Interviewer: What makes this site awkward for a binder?

Designer: It mixes two kinds of surface. Tryptophan, leucine and proline side chains offer greasy contact, while several arginines bring positive charge. A binder has to cover the first without leaving the second unanswered, and each side chain has to fit the space it is given.

Interviewer: The target is an acylphosphatase from Desulfobulbales, one of a family of small enzymes that hydrolyse acyl phosphates. The binder is a nanobody, and both chains are numbered sequentially, not by an antibody scheme.
Target sequence: MSAQRMRALVHGQVQGVFFREHTRRQAHALDLRGWVRNRPDGTVETVFEGTPQSVSRMSSWLWLGSPMARVLRVETNEEVIGDLLPSGFEIRF
Starting nanobody: QVQLVESGGGLVQAGGSLRLSCAASGSISSINAMGWYRQAPGKERELVAAITSGGDALYADSVKGRFTISRDNAKNTVYLQMNSLKPEDTAVYYCNFRDPVPSGGVVTAEEYWGKGTPVTVSS

The predicted pose of the binder on its target:
């Protein structure tokens, strides 16, 4: 099975609500590598890579995020795998 | 459009259990999320638990270990098993359904709410 890489921008009340920590926990549970960060425009950006099944489950999960989050919109783009991602899943600042 | 039918609320003594259910019908995508929010008098509506069509669940910290969310995808029905209930769990519980709708490379959620079902936990 080939790996799939996805980039998502998550819009809504998504910063200051532990979104990044919940994303990291979910990514570990799904055996995804990648990262998540807050952007200055108030969005959360994440890149995640793994099996198509895990990528699909993470994409669906981004609509939940964290208990205090209110996700209004998710923009997703599949990326060509070129640059190596670090092993594991990290929060970037 | 989507219709939501809730059931299972009521009055229960502290330490007791209740099971809520909510069935969604209508035009439903294969990728969606369902869940339960609650609102006590004078408080904001807050998440209790949510679950994706893929089976991944999220819980409020105040209910972890006591409540379990589950779903039957064939029936588009979500269940909330509420155990070890406390008086502070008293609220109106609302079913929530989020149906992602693709539009021009952007996915937005259409959101539907149930009418709410009262849960009262007496001390």

Designer: One caution first. Every structure here is a computed model, and every verdict on a mutation is inferred from how a structure predictor scores the interface, not from a measurement. Whether any of these nanobodies really binds is unknown.

Interviewer: The starting design is the current lead, then. The first variant is R98V, in CDR3. Is its effect on affinity enhancing, neutral or detrimental?

Designer: Enhancing, by prediction, so V98 joins the current lead. R98 hydrogen-bonds to the backbone of the target's V71, but it also sits close to the target's R70, another positive charge. V98 gives up that bond and only grazes the target's W63. The likely gain is relief from the like charges. The binder's A109 also picks up packing on the target's L72.

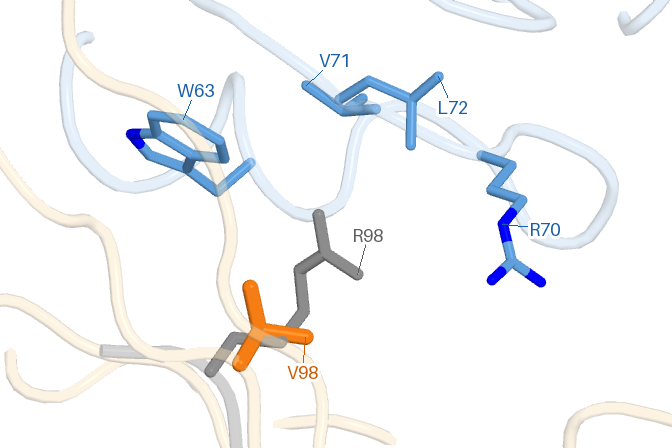
Close-up of R98V, with the old side chain in gray, the new one in orange and the target's W63, R70, V71 and L72 in blue. Each close-up shows one of several predicted models, with close polar atoms joined by dashes; some don't hold up in repeat predictions, and the text doesn't count them.

Interviewer: Next come three mutations together: D56L and L58D in CDR2, and T108V in CDR3. How is the favourability of binding affected?

Designer: It goes down, with a large predicted loss, and the current lead stays. In the lead, D56 forms a salt bridge with the target's R57 and packs on its W61. L58 nestles among the target's W61, L64, S66 and P67, and T108 packs on its R73. The model finds no trustworthy placement for the variant. Moving the acid from 56 to 58 plausibly hurts both places, but this variant can't divide the blame.

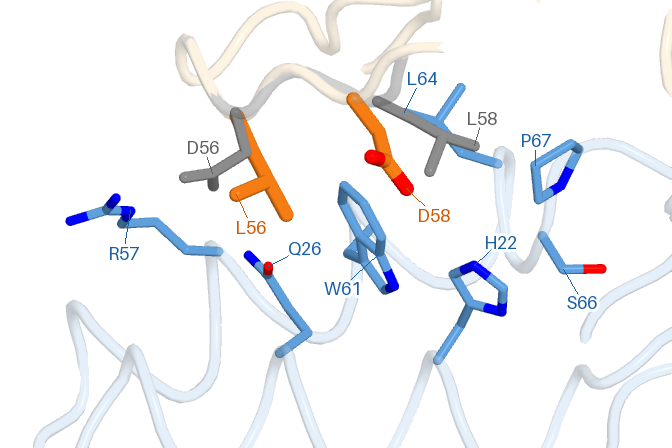
Close-up of L58D and D56L, laid onto the earlier design's pose, with the target's H22, Q26, R57, W61, L64, S66 and P67.

Interviewer: Another triple: D56S, L58Y and A109M. Would ordering it give me a better binder than I have now?

Designer: No, a much worse one, according to the prediction, so it is dropped. The modelled interface loses its definition again. S56 is too short and has no charge for the target's R57, Y58 is bulkier than leucine, and M109 is far larger than the alanine that packs on the target's W63 and L72. Any of these could contribute, and the variant doesn't say which does.

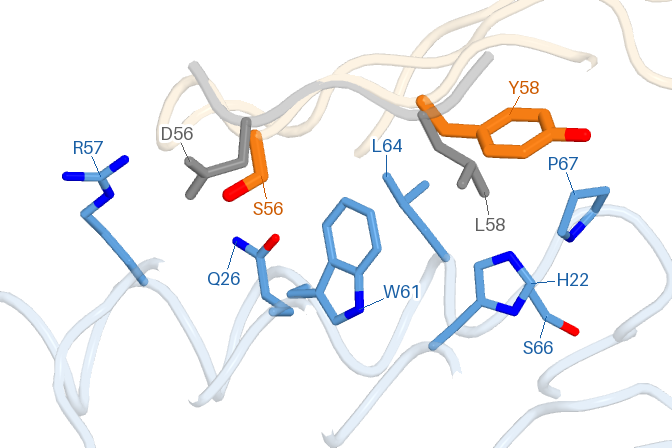
Close-up of L58Y and D56S, laid onto the earlier design's pose, with the target's H22, Q26, R57, W61, L64, S66 and P67.

Interviewer: L58R, then, on its own. What is the expected affinity change?

Designer: A large decrease, and the current lead is unchanged. This one isolates position 58. Leucine's contacts there are mostly with greasy side chains, the target's W61, L64 and P67. Arginine brings a long, charged chain, which probably suits those neighbours badly, and the predictor can't place the complex with confidence.

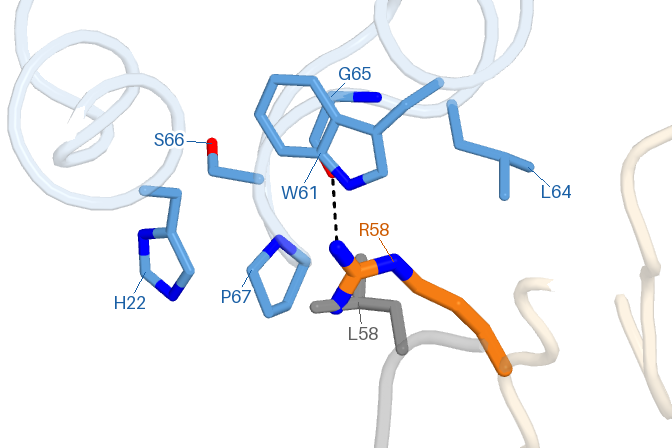
Close-up of L58R, with the target's H22, W61, L64, G65, S66 and P67.

Interviewer: And D56L alone: enhancing, neutral or detrimental?

Designer: Detrimental, with a large predicted drop, so D56 stays. Leucine could in principle still pack on the target's W61, but it can't pair with the positive charge of the target's R57. Losing that salt bridge is the likeliest reason that the model no longer commits to a binding pose.

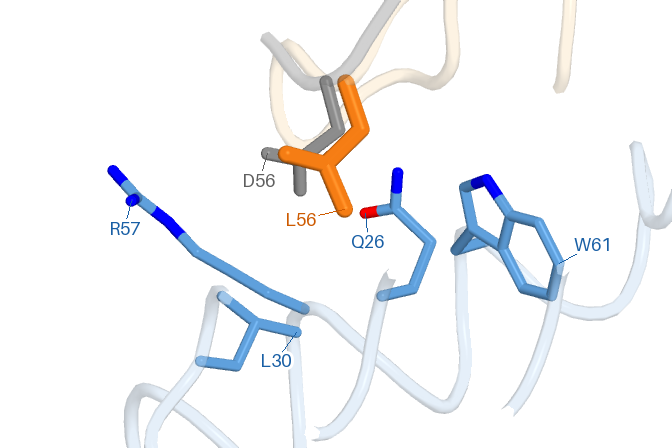
Close-up of D56L, with the target's Q26, L30, R57 and W61.

Interviewer: Over to CDR3 for V106M. What happens to the favourability of binding?

Designer: It goes up, by prediction, and M106 is carried forward into the current lead. Both side chains pack on the same two target residues, R73 and E75, so the contact list alone doesn't explain the gain. Methionine is longer than valine, and may simply cover more of that surface.

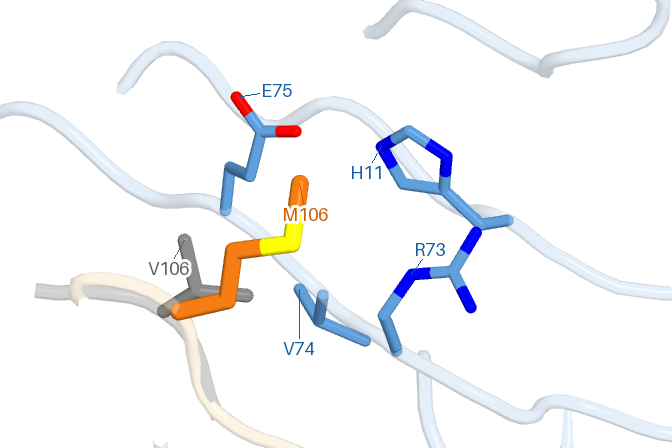
Close-up of V106M, with the target's H11, R73, V74 and E75.

Interviewer: Would ordering A109I give me a better binder than the current lead?

Designer: No, the prediction is a much worse binder, and A109 is kept. The alanine packs on the target's W63 and L72, and its backbone hydrogen-bonds with the backbone of L72. Isoleucine is just as greasy but much bulkier, so crowding is a reasonable inference. No reliable pose comes out of the model.

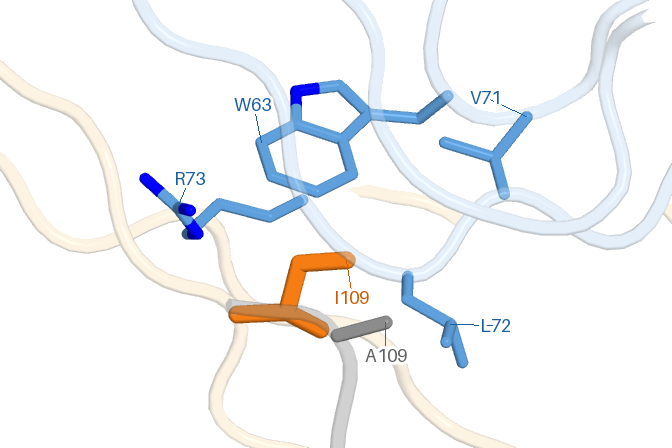
Close-up of A109I, with the target's W63, V71, L72 and R73.

Interviewer: Three CDR2 mutations at once: A50L, T52M and D56Q. What affinity change do you expect?

Designer: A large decrease, so the current lead holds. A50 packs on the target's L64, and T52 on its S60 and L64. Both become larger, while Q56 has no charge to offer the target's R57. D56L has already shown that losing the aspartate can be costly by itself, but the shares here remain unknown, because the modelled complex is no longer well defined.

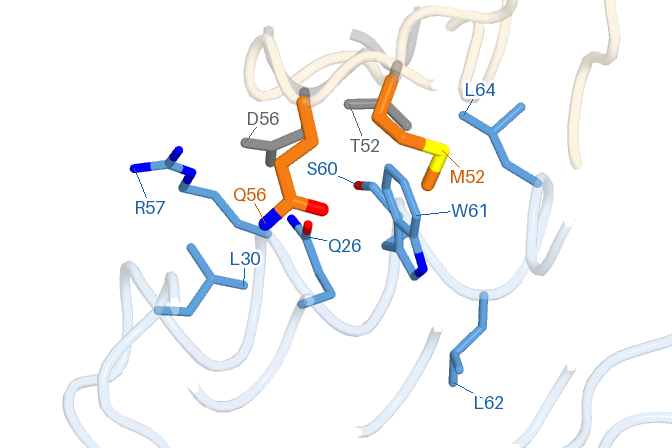
Close-up of T52M and D56Q, laid onto the earlier design's pose, with the target's Q26, L30, R57, S60, W61, L62 and L64.

Interviewer: P100L, in CDR3. How would you classify it?

Designer: Detrimental, and strongly so in the prediction, which leaves P100 in place. The proline packs on the target's W63. Leucine is greasy too, so greasiness alone evidently isn't enough here. Proline's rigidity may matter, though with no dependable pose for L100 that is only a guess.

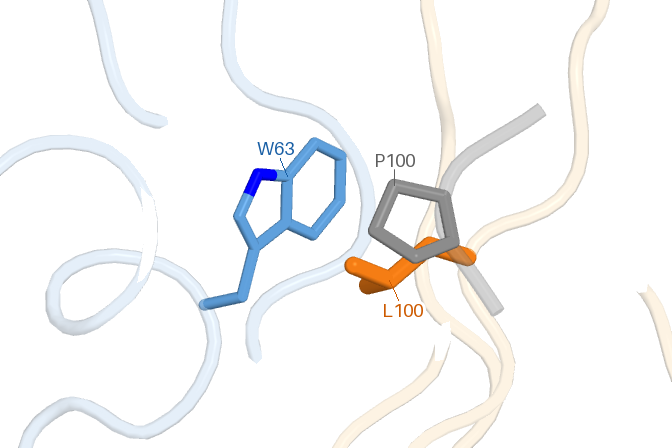
Close-up of P100L, with the target's W63.

Interviewer: Y59I, at the edge of CDR2. Is binding more or less favourable?

Designer: Less, and the predicted fall is large, so Y59 stays. The contacts don't explain it: in the current lead, Y59 makes only slight contact with the target's P67. The variant's own pose is too uncertain to add a reason.

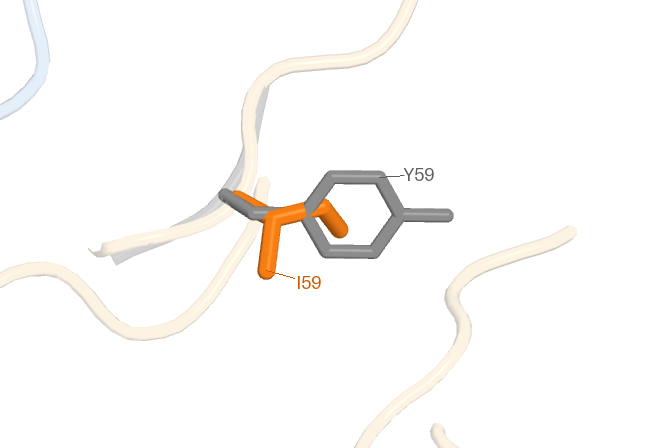
Close-up of Y59I, with no target residue close enough to be drawn.

Interviewer: Now A33S in CDR1, Y59F in CDR2 and P100G in CDR3, all together. A better binder than the one in hand?

Designer: No, a far worse one, as modelled, and none of the three is kept. A33 packs on the target's L64 and P100 on its W63. Glycine has no side chain to cover that tryptophan, which may well contribute, but the other two mutations can't be cleared. Confidence in the interface disappears for the variant as a whole.

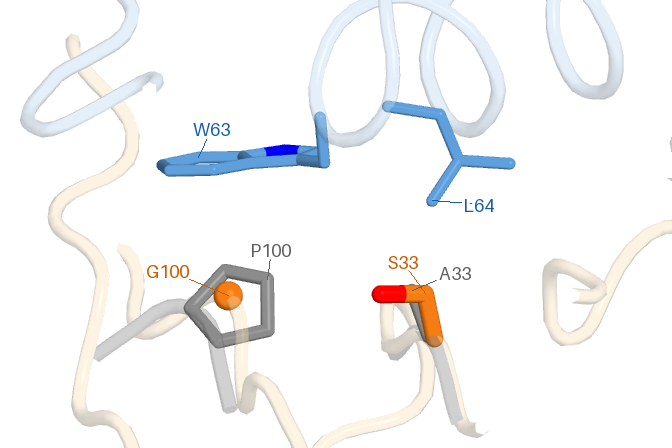
Close-up of A33S and P100G, laid onto the earlier design's pose, with the target's W63 and L64.

Interviewer: A50M by itself. The expected affinity change?

Designer: A large decrease, so the current lead keeps A50. Alanine makes a compact contact with the target's L64. Methionine is also nonpolar but much longer, which points to a shortage of room. The predictor offers no firm placement for it.

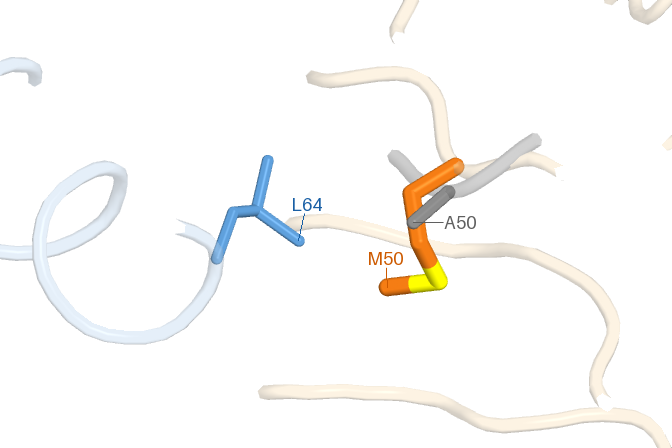
Close-up of A50M, with the target's L64.

Interviewer: Back to position 109, with A109D. Enhancing, neutral or detrimental?

Designer: Detrimental, with another large predicted loss, and the alanine survives. Aspartate is bigger than alanine and charged, a poor match for the target's W63 and L72. Either property could be to blame, and the model again fails to settle on an interface.

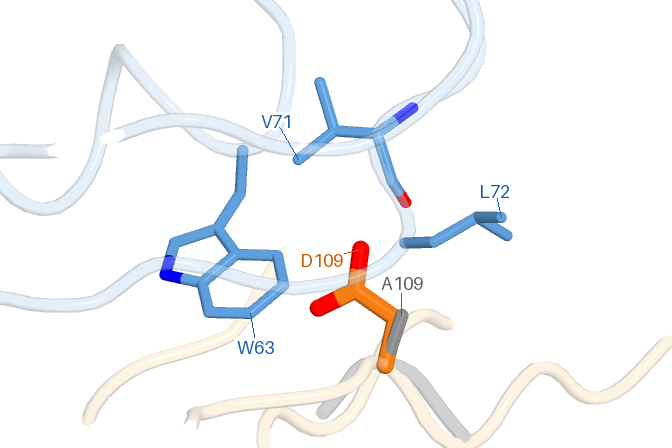
Close-up of A109D, laid onto the earlier design's pose, with the target's W63, V71 and L72.

Interviewer: T52N and Y59R in CDR2, with V107I in CDR3. What does this do to the favourability of binding?

Designer: It goes down, by a wide margin in the prediction, so the current lead stands. V107 packs on the target's W63 and pairs backbone to backbone with its V74. Isoleucine is only slightly larger than valine, whereas R59 adds a positive charge and N52 swaps one polar side chain for another. With the pose unresolved, no single cause can be named.

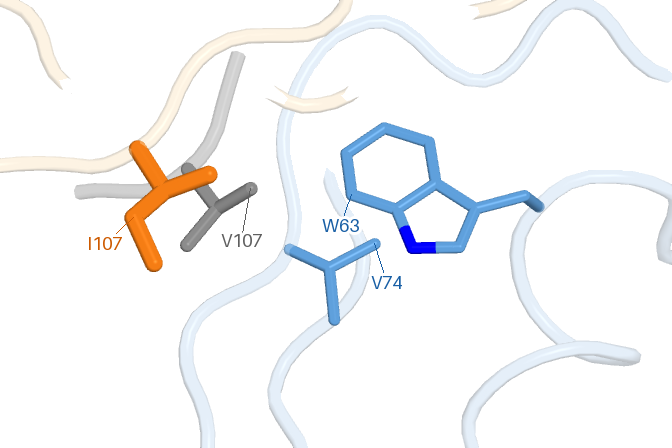
Close-up of V107I, laid onto the earlier design's pose, with the target's W63 and V74.

Interviewer: L58H, P100S and T108E. Would ordering this variant improve on the current lead?

Designer: No, it is predicted to be much worse, and it goes no further. H58 and S100 put polar groups where leucine and proline meet largely greasy target surface, a plausible source of trouble. E108 could have attracted the target's R73, but any such benefit can't be seen in a combined variant without a credible pose.

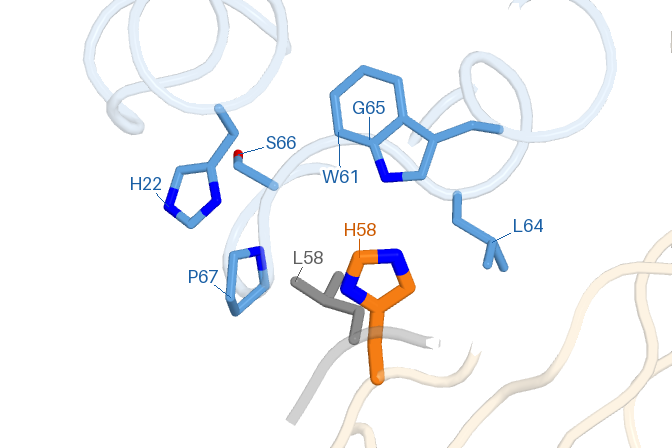
Close-up of L58H, with the target's H22, W61, L64, G65, S66 and P67.

Interviewer: S53N and G54T in CDR2, plus V98I in CDR3. What affinity change is expected?

Designer: A large increase, and all three enter the current lead. In the model, N53 hydrogen-bonds to the target's S60, where S53 has no steady contact. T54 packs on the target's R57, which G54 hardly reaches. I98, like V98, only brushes the target's W63. The new CDR2 contacts are the visible difference, but the mutations arrive together, so none earns the credit alone.

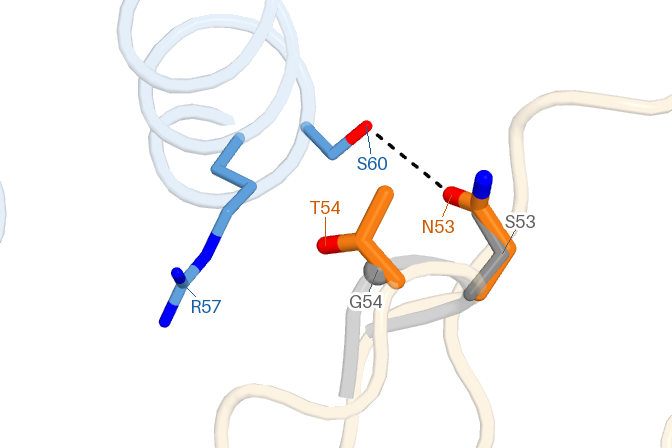
Close-up of G54T and S53N, with the target's R57 and S60.

Interviewer: I31L in CDR1, with A57G and L58V in CDR2. How do you classify that set?

Designer: Detrimental, with a large predicted loss, so the current lead is untouched. This time there are contacts to compare. V58 still packs on the target's L64 and P67 but loses its W61 and S66, and D56 stops packing on W61. L31 and G57 each lose a slight contact too. Valine's shorter side chain may explain part of this, but the three changes aren't separated.

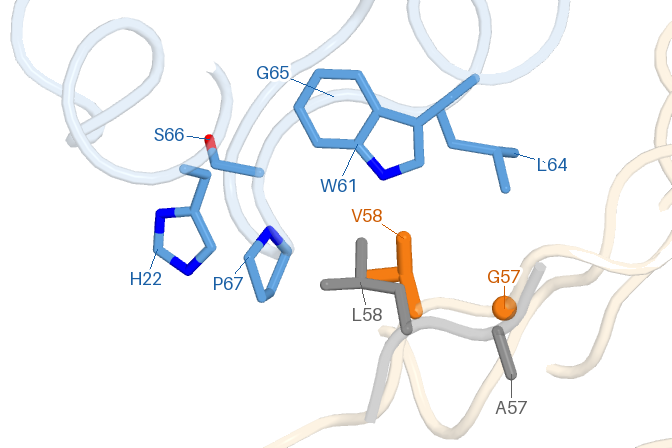
Close-up of L58V and A57G, with the target's H22, W61, L64, G65, S66 and P67.

Interviewer: Last, T52V. Does the favourability of binding move?

Designer: It is essentially unaffected, by prediction, so the current lead keeps T52. Valine is close to threonine in size and packs on the same target residues, S60 and L64. The binder's A33 loses its packing on the target's L64, with no clear cost.

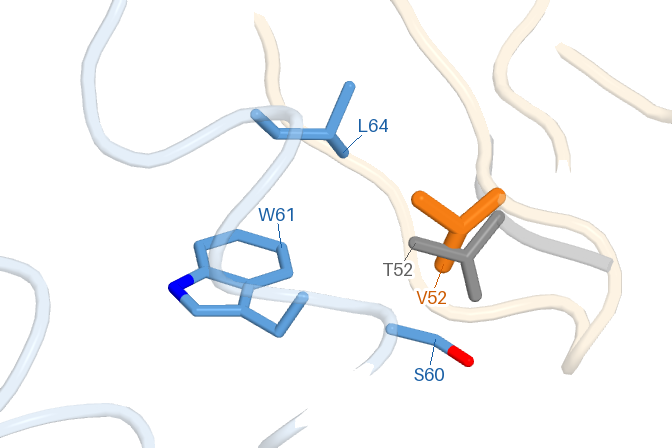
Close-up of T52V, with the target's S60, W61 and L64.

Interviewer: So which design finishes on top?

Designer: The one carrying S53N, G54T, R98I and V106M relative to the start. It is predicted to be far better than the starting nanobody, with a confidently modelled interface.
Final design: QVQLVESGGGLVQAGGSLRLSCAASGSISSINAMGWYRQAPGKERELVAAITNTGDALYADSVKGRFTISRDNAKNTVYLQMNSLKPEDTAVYYCNFIDPVPSGGMVTAEEYWGKGTPVTVSS

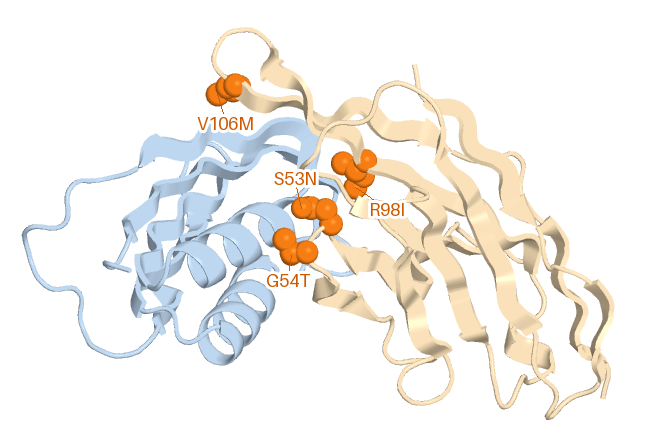
The whole final complex, with the target in pale blue, the binder in pale orange and the side chains that differ from the start as orange spheres.

Interviewer: What does this target want from a binder, then?

Designer: The predictions favor an aspartate at 56, facing the target's R57; every replacement tried there loses the charge and scores far worse, and D56L does so alone. At 58 they favor leucine, against the target's W61, L64 and P67. Arginine fails there by itself, and the other substitutes fail in company. Positions 50 and 109 call for alanine, since larger side chains are predicted to do badly at both. P100 looks worth keeping against the target's W63, as does Y59, though its contacts don't say why.

Near the target's R70, the predictions favor a nonpolar residue at 98 over a positive charge. At 106, a long, flexible methionine does better than valine. Position 52 accepts threonine or valine equally. N53 and T54 look useful beside the target's S60 and R57, but they are tested only together and with I98. Positions 107 and 108 also touch the target, yet their own preferences stay open, because they change only in combinations. What to avoid, on this evidence, is bulk at the small positions, charge in the greasy patch, and the loss of the one acid that answers R57.